The target is an RES family NAD+ phosphorylase from Pseudomonadota, and the sequence shown may be only one domain of it. The binder is a nanobody (VHH). Both chains are numbered sequentially from their first residue, so the nanobody numbers don't follow an antibody scheme.

Target: MVRRNFLQIQGVFYRSVLATNAGAVLDPPGPQSAGRYHRHGQPALYMSPLPEWSISAVSGYMREDGLARVLIPISVTDAWVLDQRNEELSLRMGINPQTSNGSWREAIRSGLVPGSWVNADRARASGADGMIDCSRNIPNGWHLCLFRWNEPETPQVKVCGDPINVSLS

Starting nanobody: QVQLVESGGGLVQAGGTLKLSCAASGSITFIIEMAWYRQAPGKQRELVASITLAGIAKYADSVKGRFTISKDNAENTLYLRMNSLKPEDTAVYYCKAFLVRGLTLGNYWGQGTQVTVSS

In silico complex, binder last:
């Protein structure tokens, strides 16, 4: 597949999940799940390039529920993604990175469509394997969201190390 | 280990100004959020102001317009500038940090600094 405006991503990434979910870390979300870049029923896999960035990404949930997480290293090969850090290119692709930063949970609660869903829909339609998410917490930080994996002509992902406990103190 | 050390408290007349400091030190990967809390005698500890790593500040209604939270990333120091002080601001002020240290996420507290506002 020809990748004219996508960034090639590969390497080891990290995902923090509840220990009970560790065995399903690469599974798509359940049908009742929604997130920043997926509607109910859409596949998405969220990861961070650094362990501590992964912890930061789930820190709000950990503060709310008081439940520890495990950190799972995941190798990613040959992902071609829309890089929202490149604002000019994103806008040419019909994606406004600024609208991805709004509260998607509040939008849904108000009966509105999150801007991040509109952007993800456009990225999926363009043939991207995923998107780069600009971190709202970490200066120059970013996360990876894949829309497809482990199917013909999609990125290959696999668990590449043991789960590591993320402690609460 | 992480240490938070508050300073800048003291006795001040109503209408006066104080600037509190909180120096954070130790093994810190990064700080997600820092905050000032206060506790007056016989009352529960309450949030005064918070600031995120990105610089987004929030304030309790009782201090809005009078207090300013800020941080110095180079020195890992949190500040609270308190203007137009009132006797009801009298309390022990505590620094709190929500932070990542290695693979540990947690809250850390200072020992507090006394602020006394005389009428």
């Amino acid at each position: 597949m020809v990748r004219r405006n996508f960034l090639q991503i590969q390497g080891v990434f990290y995902r923090s999940v509840l220990a009970t979910n560790a065995g399903a870390v690469l599974d798509p979300p359940g049908p009742q799940s929604a997130g920043r870049y997926h509607r109910h029923g859409q596949p998405a896999l969220y990861m961070s390039p650094l362990p501590e960035w992964s912890i930061s990404a789930v820190s709000g949930y950990m503060r709310e529920d008081g439940l520890a997480r495990v950190l799972i290293p995941i190798s990613v090969t040959d992902a071609w993604v829309l890089d929202q850090r490149n604002e000019e290119l994103s806008l040419r692709m019909g994606i406004n990175p600024q609208t991805s930063n709004g509260s998607w949970r509040e939008a849904i609660r108000s009966g509105l469509v999150p801007g991040s869903w509109v952007n993800a829909d456009r990225a999926r339609a363009s043939g991207a394997d995923g998107m780069i998410d600009c971190s709202r917490n970490i200066p120059n930080g970013w996360h990876l969201c894949l829309f497809r994996w482990n199917e013909p002509e999609t990125p290959q992902v696999k668990v590449c190390g043991d789960p590591i406990n993320v402690s609460l103190s | 280990q992480v240490q938070l050390v508050e300073s800048g408290g003291g006795l001040v007349q109503a209408g006066g100004t104080l600037k509190l400091s909180c120096a954070a030190s130790g093994s810190i990967t990064f700080i997600i959020e820092m905050a000032w809390y206060r506790q007056a005698p016989g009352k529960q500890r309450e949030l005064v102001a918070s600031i995120t790593l990105a610089g987004i500040a929030k304030y309790a209604d009782s201090v809005k317009g009078r207090f300013t939270i800020s941080k110095d990333n180079a020195e890992n120091t949190l500040y609270l500038r308190m203007n137009s002080l009132k006797p009801e601001d009298t309390a022990v002020y505590y620094c709190k940090a929500f932070l990542v240290r290695g693979l540990t996420l947690g809250n850390y507290w200072g020992q507090g600094t006394q602020v006394t506002v005389s009428s």

Everything said here about binding comes from computed structure models, not from measurements. Each variant is compared with the best design so far, the template, which at first is the starting nanobody.

The first variant is V100I, in CDR3, and it is expected to be a stronger binder than the template. V100 packs against the target's I55, on a helix. I100 keeps that contact and also reaches E52 on the same helix. The likely reason is size: isoleucine has one more carbon and so covers a little more surface. Nearby, the binder's L103 shifts its packing from I55 to I164. I100 joins the template.

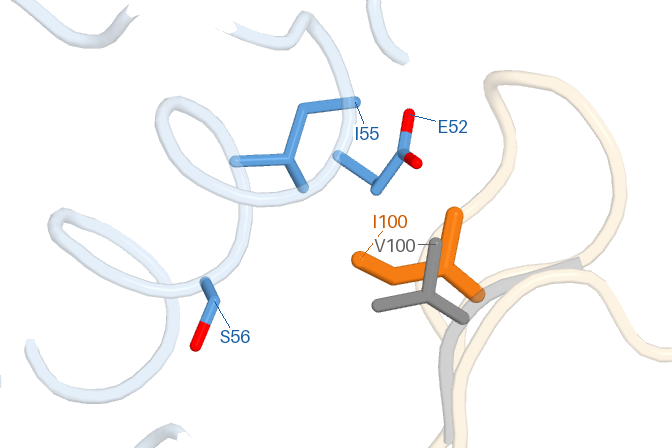
Close-up of V100I, with the old side chain in gray, the new one in orange and the target's E52, I55 and S56 in blue. In every panel, a dashed line is a polar contact in that particular model; the discussion ignores those that don't recur across predictions.

Next come three replacements together: I32S in CDR1, A54Y in CDR2 and F98Q in CDR3. This variant is expected to be a much weaker binder. In the template, I32 sits close to S56 and S59, A54 packs on N137, and F98 packs on S59 and R63. The model of the variant is too uncertain to show what replaces those contacts. Two of the changes swap a hydrophobic side chain for a polar one, which may cost buried greasy surface, but the three can't be separated. The template stays the same.

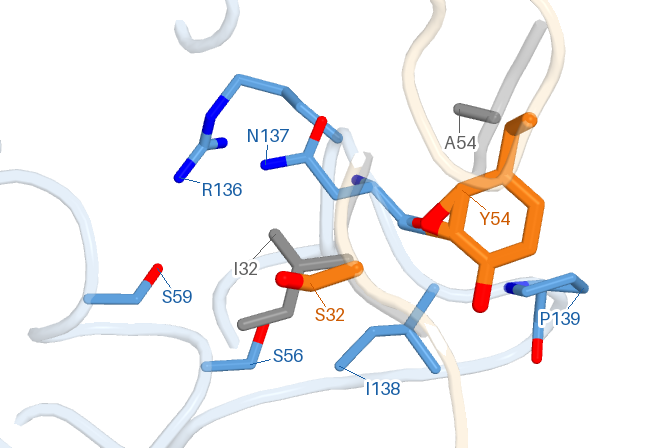
Close-up of I32S and A54Y, with the target's S56, S59, R136, N137, I138 and P139.

I32L in CDR1 is now combined with L103F and G106S in CDR3, and the set is expected to bind more strongly than the template. L32 packs on S56, where I32 made only slight contact. F103 still packs on I164, adds L71, and keeps its backbone-to-backbone H-bond with S167. S106 forms an H-bond with S169, which G106, having no side chain, could not do through one. A larger hydrophobic group and a new polar one both plausibly help, though nothing here shows which replacement matters most. All three are carried forward.

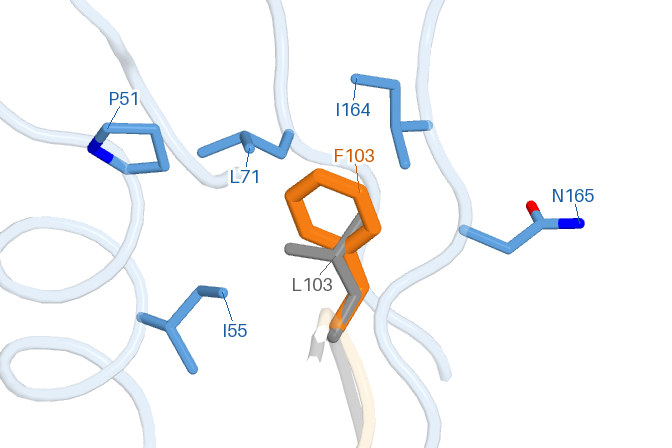
Close-up of L103F, with the target's P51, I55, L71, I164 and N165.

L53T in CDR2, F98W and F103W make up the next variant, which is expected to be a much weaker binder. T53 keeps its packing on P139 but loses I138. W98 holds the same neighbors as F98, namely R63 and L168, while W103 keeps L71 and I164 and adds P51. Threonine is smaller and more polar than leucine, which may explain the lost contact at 53. The combination doesn't reveal which change does the most harm, and the template is unchanged.

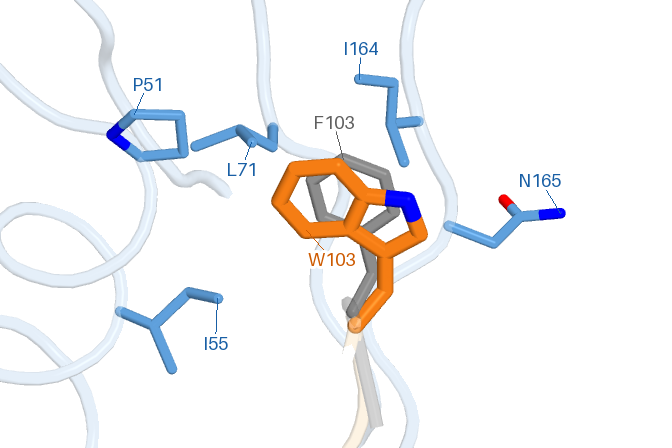
Close-up of F103W, with the target's P51, I55, L71, I164 and N165.

F30W in CDR1 is tried with L105N and N107L in CDR3. Much weaker binding is expected. In the template, F30 packs on E52, W53 and I138, and L105 lies among I55, S59, M62 and L168, while N107 only grazes S169. The variant's own placement is not modelled reliably, so its new contacts can't be read. Putting a polar asparagine in L105's largely greasy surroundings is a plausible problem, but the blame can't be assigned to it alone. None of the three is kept.

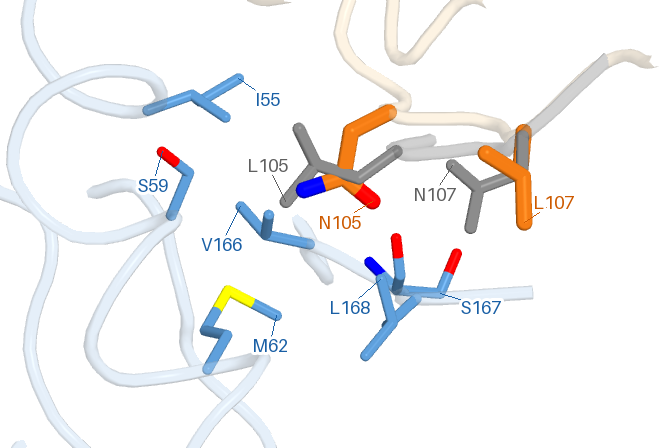
Close-up of L105N and N107L, laid onto the earlier design's pose, with the target's I55, S59, M62, V166, S167 and L168.

T104Y is a lone replacement in CDR3, and it is expected to make a much weaker binder. T104 forms an H-bond with S167 on a target strand; Y104 packs on S167 without that bond. Because nothing else is changed, the predicted loss belongs to this position. Tyrosine's bulky aromatic ring is probably a poor fit here. T104 remains in the template.

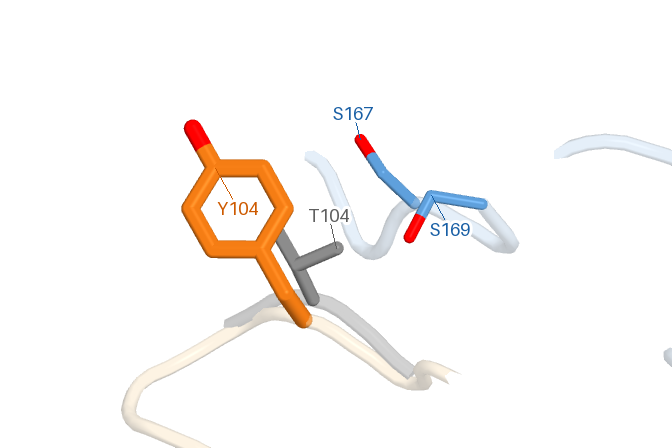
Close-up of T104Y, with the target's S167 and S169.

The next variant combines L53Y, F98Y and T104V, and it too is expected to be a much weaker binder. Y53 packs on P139 but no longer on I138. Y98 gains an H-bond from its side chain to the backbone of S59, and it packs on S59 and R63 but not L168. V104 packs on S169 in place of T104's H-bond with S167. Valine cannot form a side-chain H-bond, which accounts for that last change, though not necessarily for the overall result. The template stands.

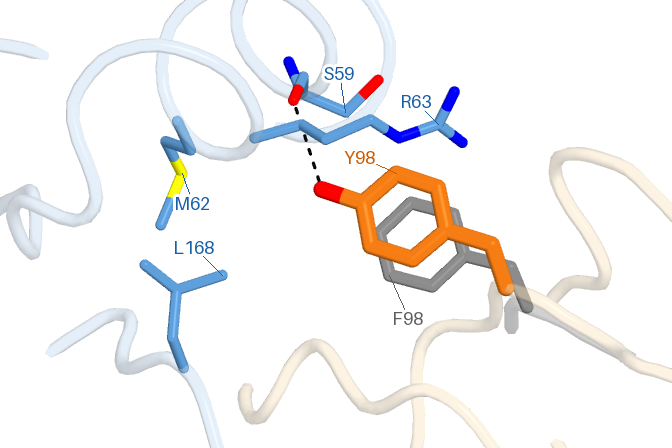
Close-up of F98Y, with the target's S59, M62, R63 and L168.

L105I changes one CDR3 side chain to another of the same size and greasiness. The variant is nevertheless expected to be a much weaker binder. I105 packs on the same I55, S59, M62 and L168 as L105, and keeps the backbone-to-backbone H-bonds with S167 and S169. The listed contacts therefore don't explain the drop. What differs is where the side chain branches, so shape may matter here. L105 stays.

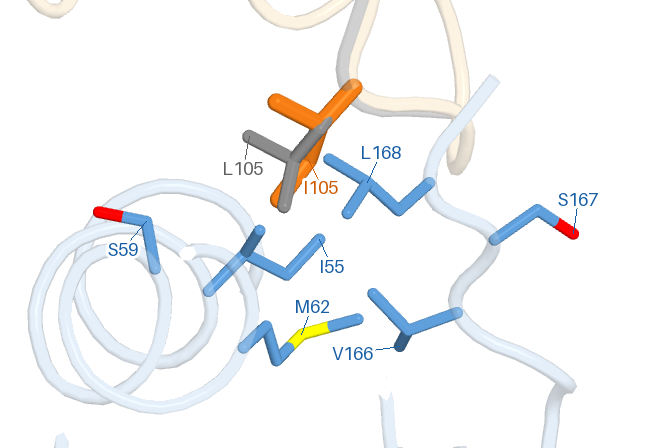
Close-up of L105I, with the target's I55, S59, M62, V166, S167 and L168.

T29Y in CDR1, L53W in CDR2 and F103W in CDR3 are tested together, and a much weaker binder is expected. Y29 keeps T29's packing on E52 and adds an H-bond to it. W103 keeps L71 and I164 and adds P51 and I55. W53, however, holds P139 and loses I138, and F30 no longer packs on W53 of the target. Three larger aromatic groups at once may be hard to accommodate, despite the added contacts. The template is not altered.

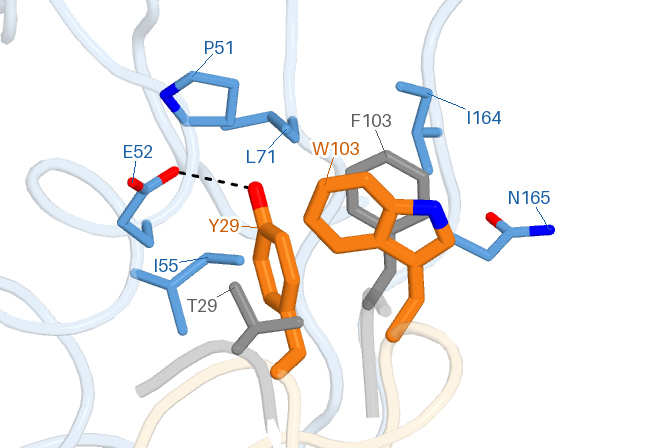
Close-up of T29Y and F103W, with the target's P51, E52, I55, L71, I164 and N165.

S106T, in CDR3, is expected to bind about as well as the template. S106 makes an H-bond with S169 in a target loop, and T106 makes one too. Both side chains carry a hydroxyl, which fits the lack of change; threonine's extra methyl brings no listed contact. With no gain predicted, S106 is retained.

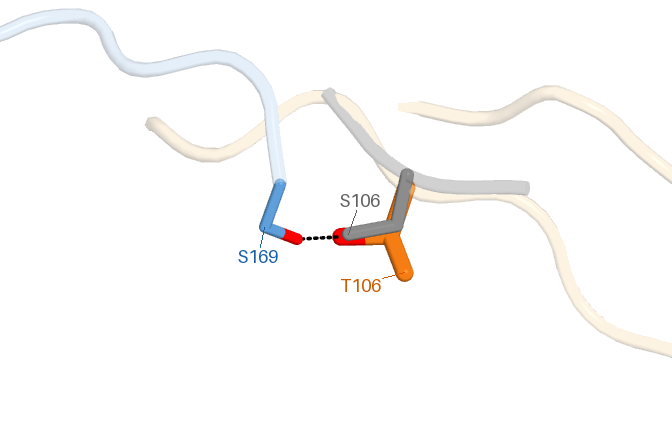
Close-up of S106T, with the target's S169.

F30M, in CDR1, is expected to be a stronger binder. F30 packs on E52, W53 and I138, whereas M30 packs on E52 and W53 only. Elsewhere, T104 packs on S167 instead of forming an H-bond with it. The contact list alone would not predict an improvement. Methionine is still hydrophobic but more flexible than phenylalanine, which may let it settle better against the helix. M30 enters the template.

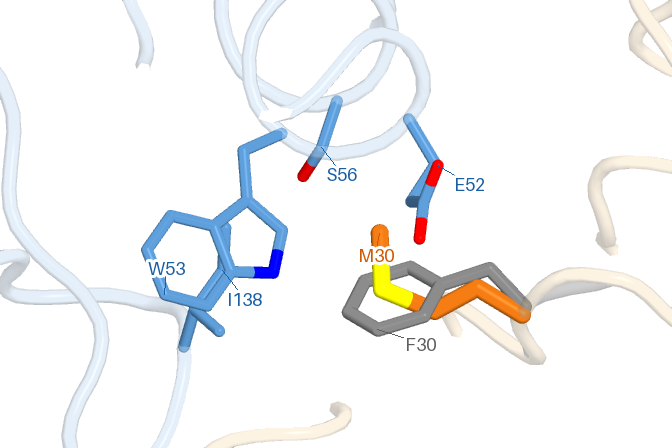
Close-up of F30M, with the target's E52, W53, S56 and I138.

With T104K, the same CDR3 position is tried with a long, charged side chain, and binding is expected to be practically unchanged. T104 packs on S167, while K104 makes only slight contact with S167 and S169. Lysine is flexible and can probably point its charge toward water, unlike a rigid aromatic ring. The template keeps T104.

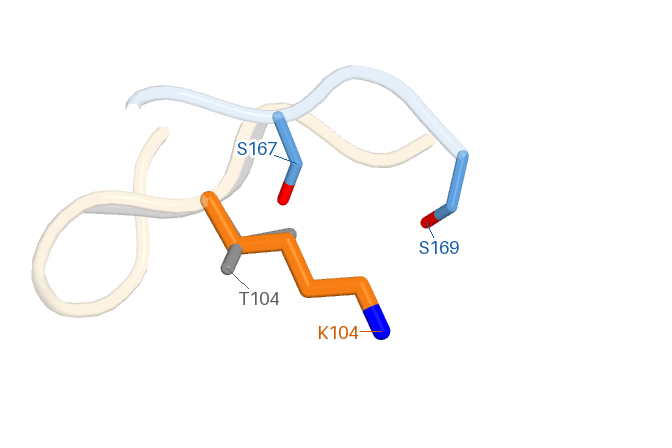
Close-up of T104K, with the target's S167 and S169.

L105F puts an aromatic ring at the center of the CDR3 contact, and this variant is expected to be a much weaker binder. F105 keeps all of L105's packing and H-bonds, adds S56 and V166, and gains another H-bond from its backbone to S169. Yet the salt bridge between the binder's E33 and the target's R63 disappears. The larger ring may fit only at the expense of that charge pairing. L105 is kept.

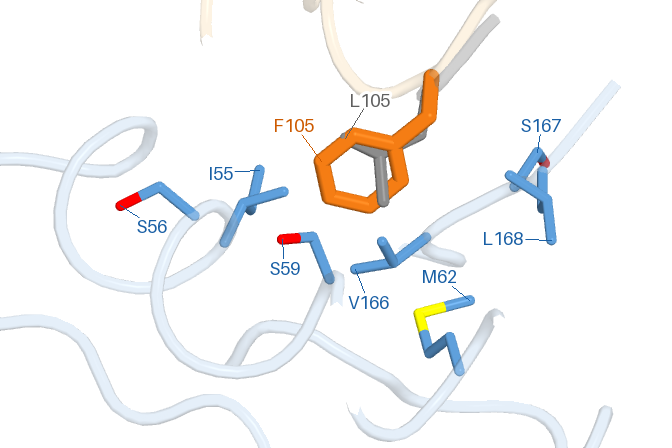
Close-up of L105F, with the target's I55, S56, S59, M62, V166, S167 and L168.

E33D in CDR1, F98I and L105W in CDR3 form the next variant, and much weaker binding is expected. The template has E33 in a salt bridge with R63, F98 packed on S59, R63 and L168, and L105 packed on I55, S59, M62 and L168. No reliable placement is modelled for the variant, so the fate of these contacts is unknown. Aspartate has the same charge as glutamate but is shorter, so it may not reach R63 as well. The effects can't be separated, and the template is unchanged.

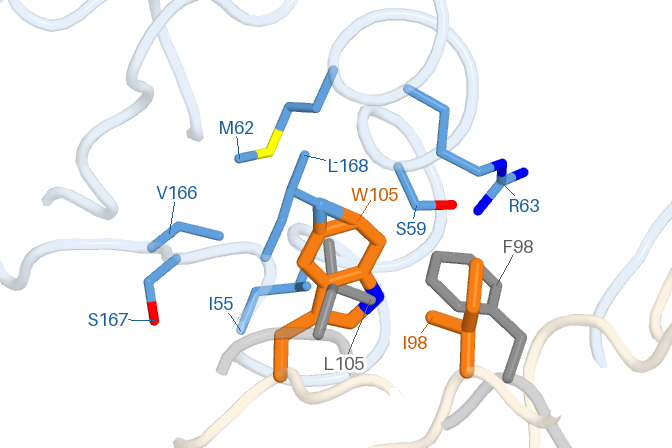
Close-up of F98I and L105W, with the target's I55, S59, M62, R63, V166, S167 and L168.

The last variant joins L53F in CDR2 with F103V and L105V in CDR3. It is expected to be a much weaker binder. F53 still packs on I138 and P139. V103 keeps I164 and gains I55 but loses L71, and V105 retains only L168 from L105's packing. Both positions keep their backbone-to-backbone H-bonds. Valine is smaller than either side chain it replaces, which likely leaves part of the greasy surface uncovered. None of these changes is adopted.

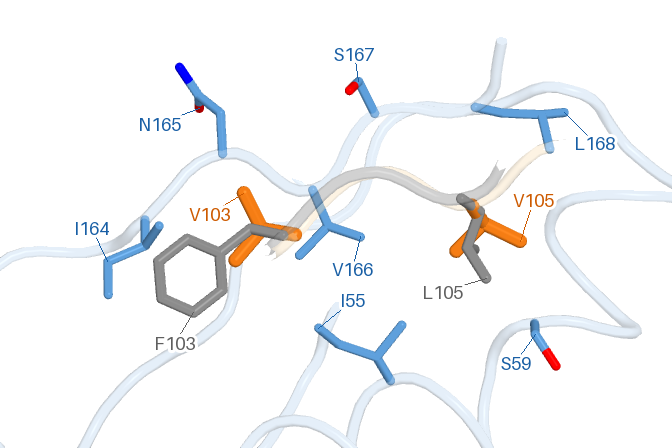
Close-up of F103V and L105V, with the target's I55, S59, I164, N165, V166, S167 and L168.

The best design is therefore the starting nanobody with F30M, I32L, V100I, L103F and G106S, and it is expected to be a much stronger binder than the start.

Final nanobody: QVQLVESGGGLVQAGGTLKLSCAASGSITMILEMAWYRQAPGKQRELVASITLAGIAKYADSVKGRFTISKDNAENTLYLRMNSLKPEDTAVYYCKAFLIRGFTLSNYWGQGTQVTVSS

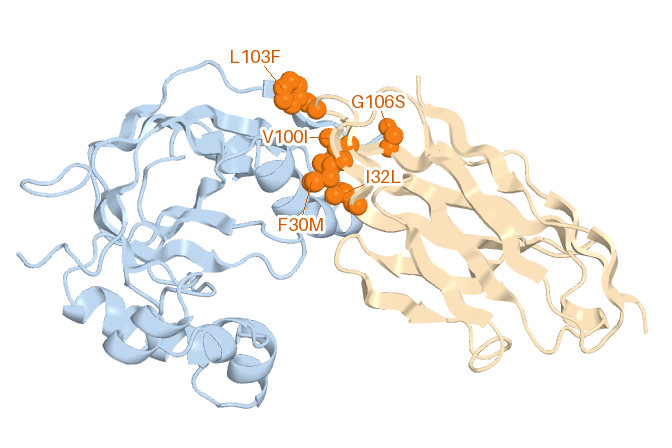
The whole final complex, with the target in pale blue, the binder in pale orange and the side chains that differ from the start as orange spheres.

For this target, the predictions favor a greasy CDR3 core with a few polar contacts around it. L105 is the clearest case: it sits among I55, S59, M62 and L168, and even isoleucine or phenylalanine alone is predicted to cost a lot. Keep leucine there. At 100, isoleucine is favored over valine against E52 and I55. At 103, phenylalanine against L71 and I164 belongs to a favored set, while tryptophan and valine appear only in weaker combinations, so that preference is less certain.

Position 106 suits a small hydroxyl side chain, serine or threonine, facing S169. Position 104 tolerates threonine or lysine beside S167, but tyrosine is best avoided. In CDR1, methionine at 30 is favored over phenylalanine against E52 and W53, and L32 comes with the favored set. E33 is worth keeping for its salt bridge with R63, although its only replacement was tested alongside others.

L53, near I138 and P139, and F98, near S59, R63 and L168, are also sensible to keep. Every replacement tried at either came in a weaker combination, so neither is proven essential. Finally, more contacts don't guarantee a better predicted binder: L105F adds several and still falls well behind.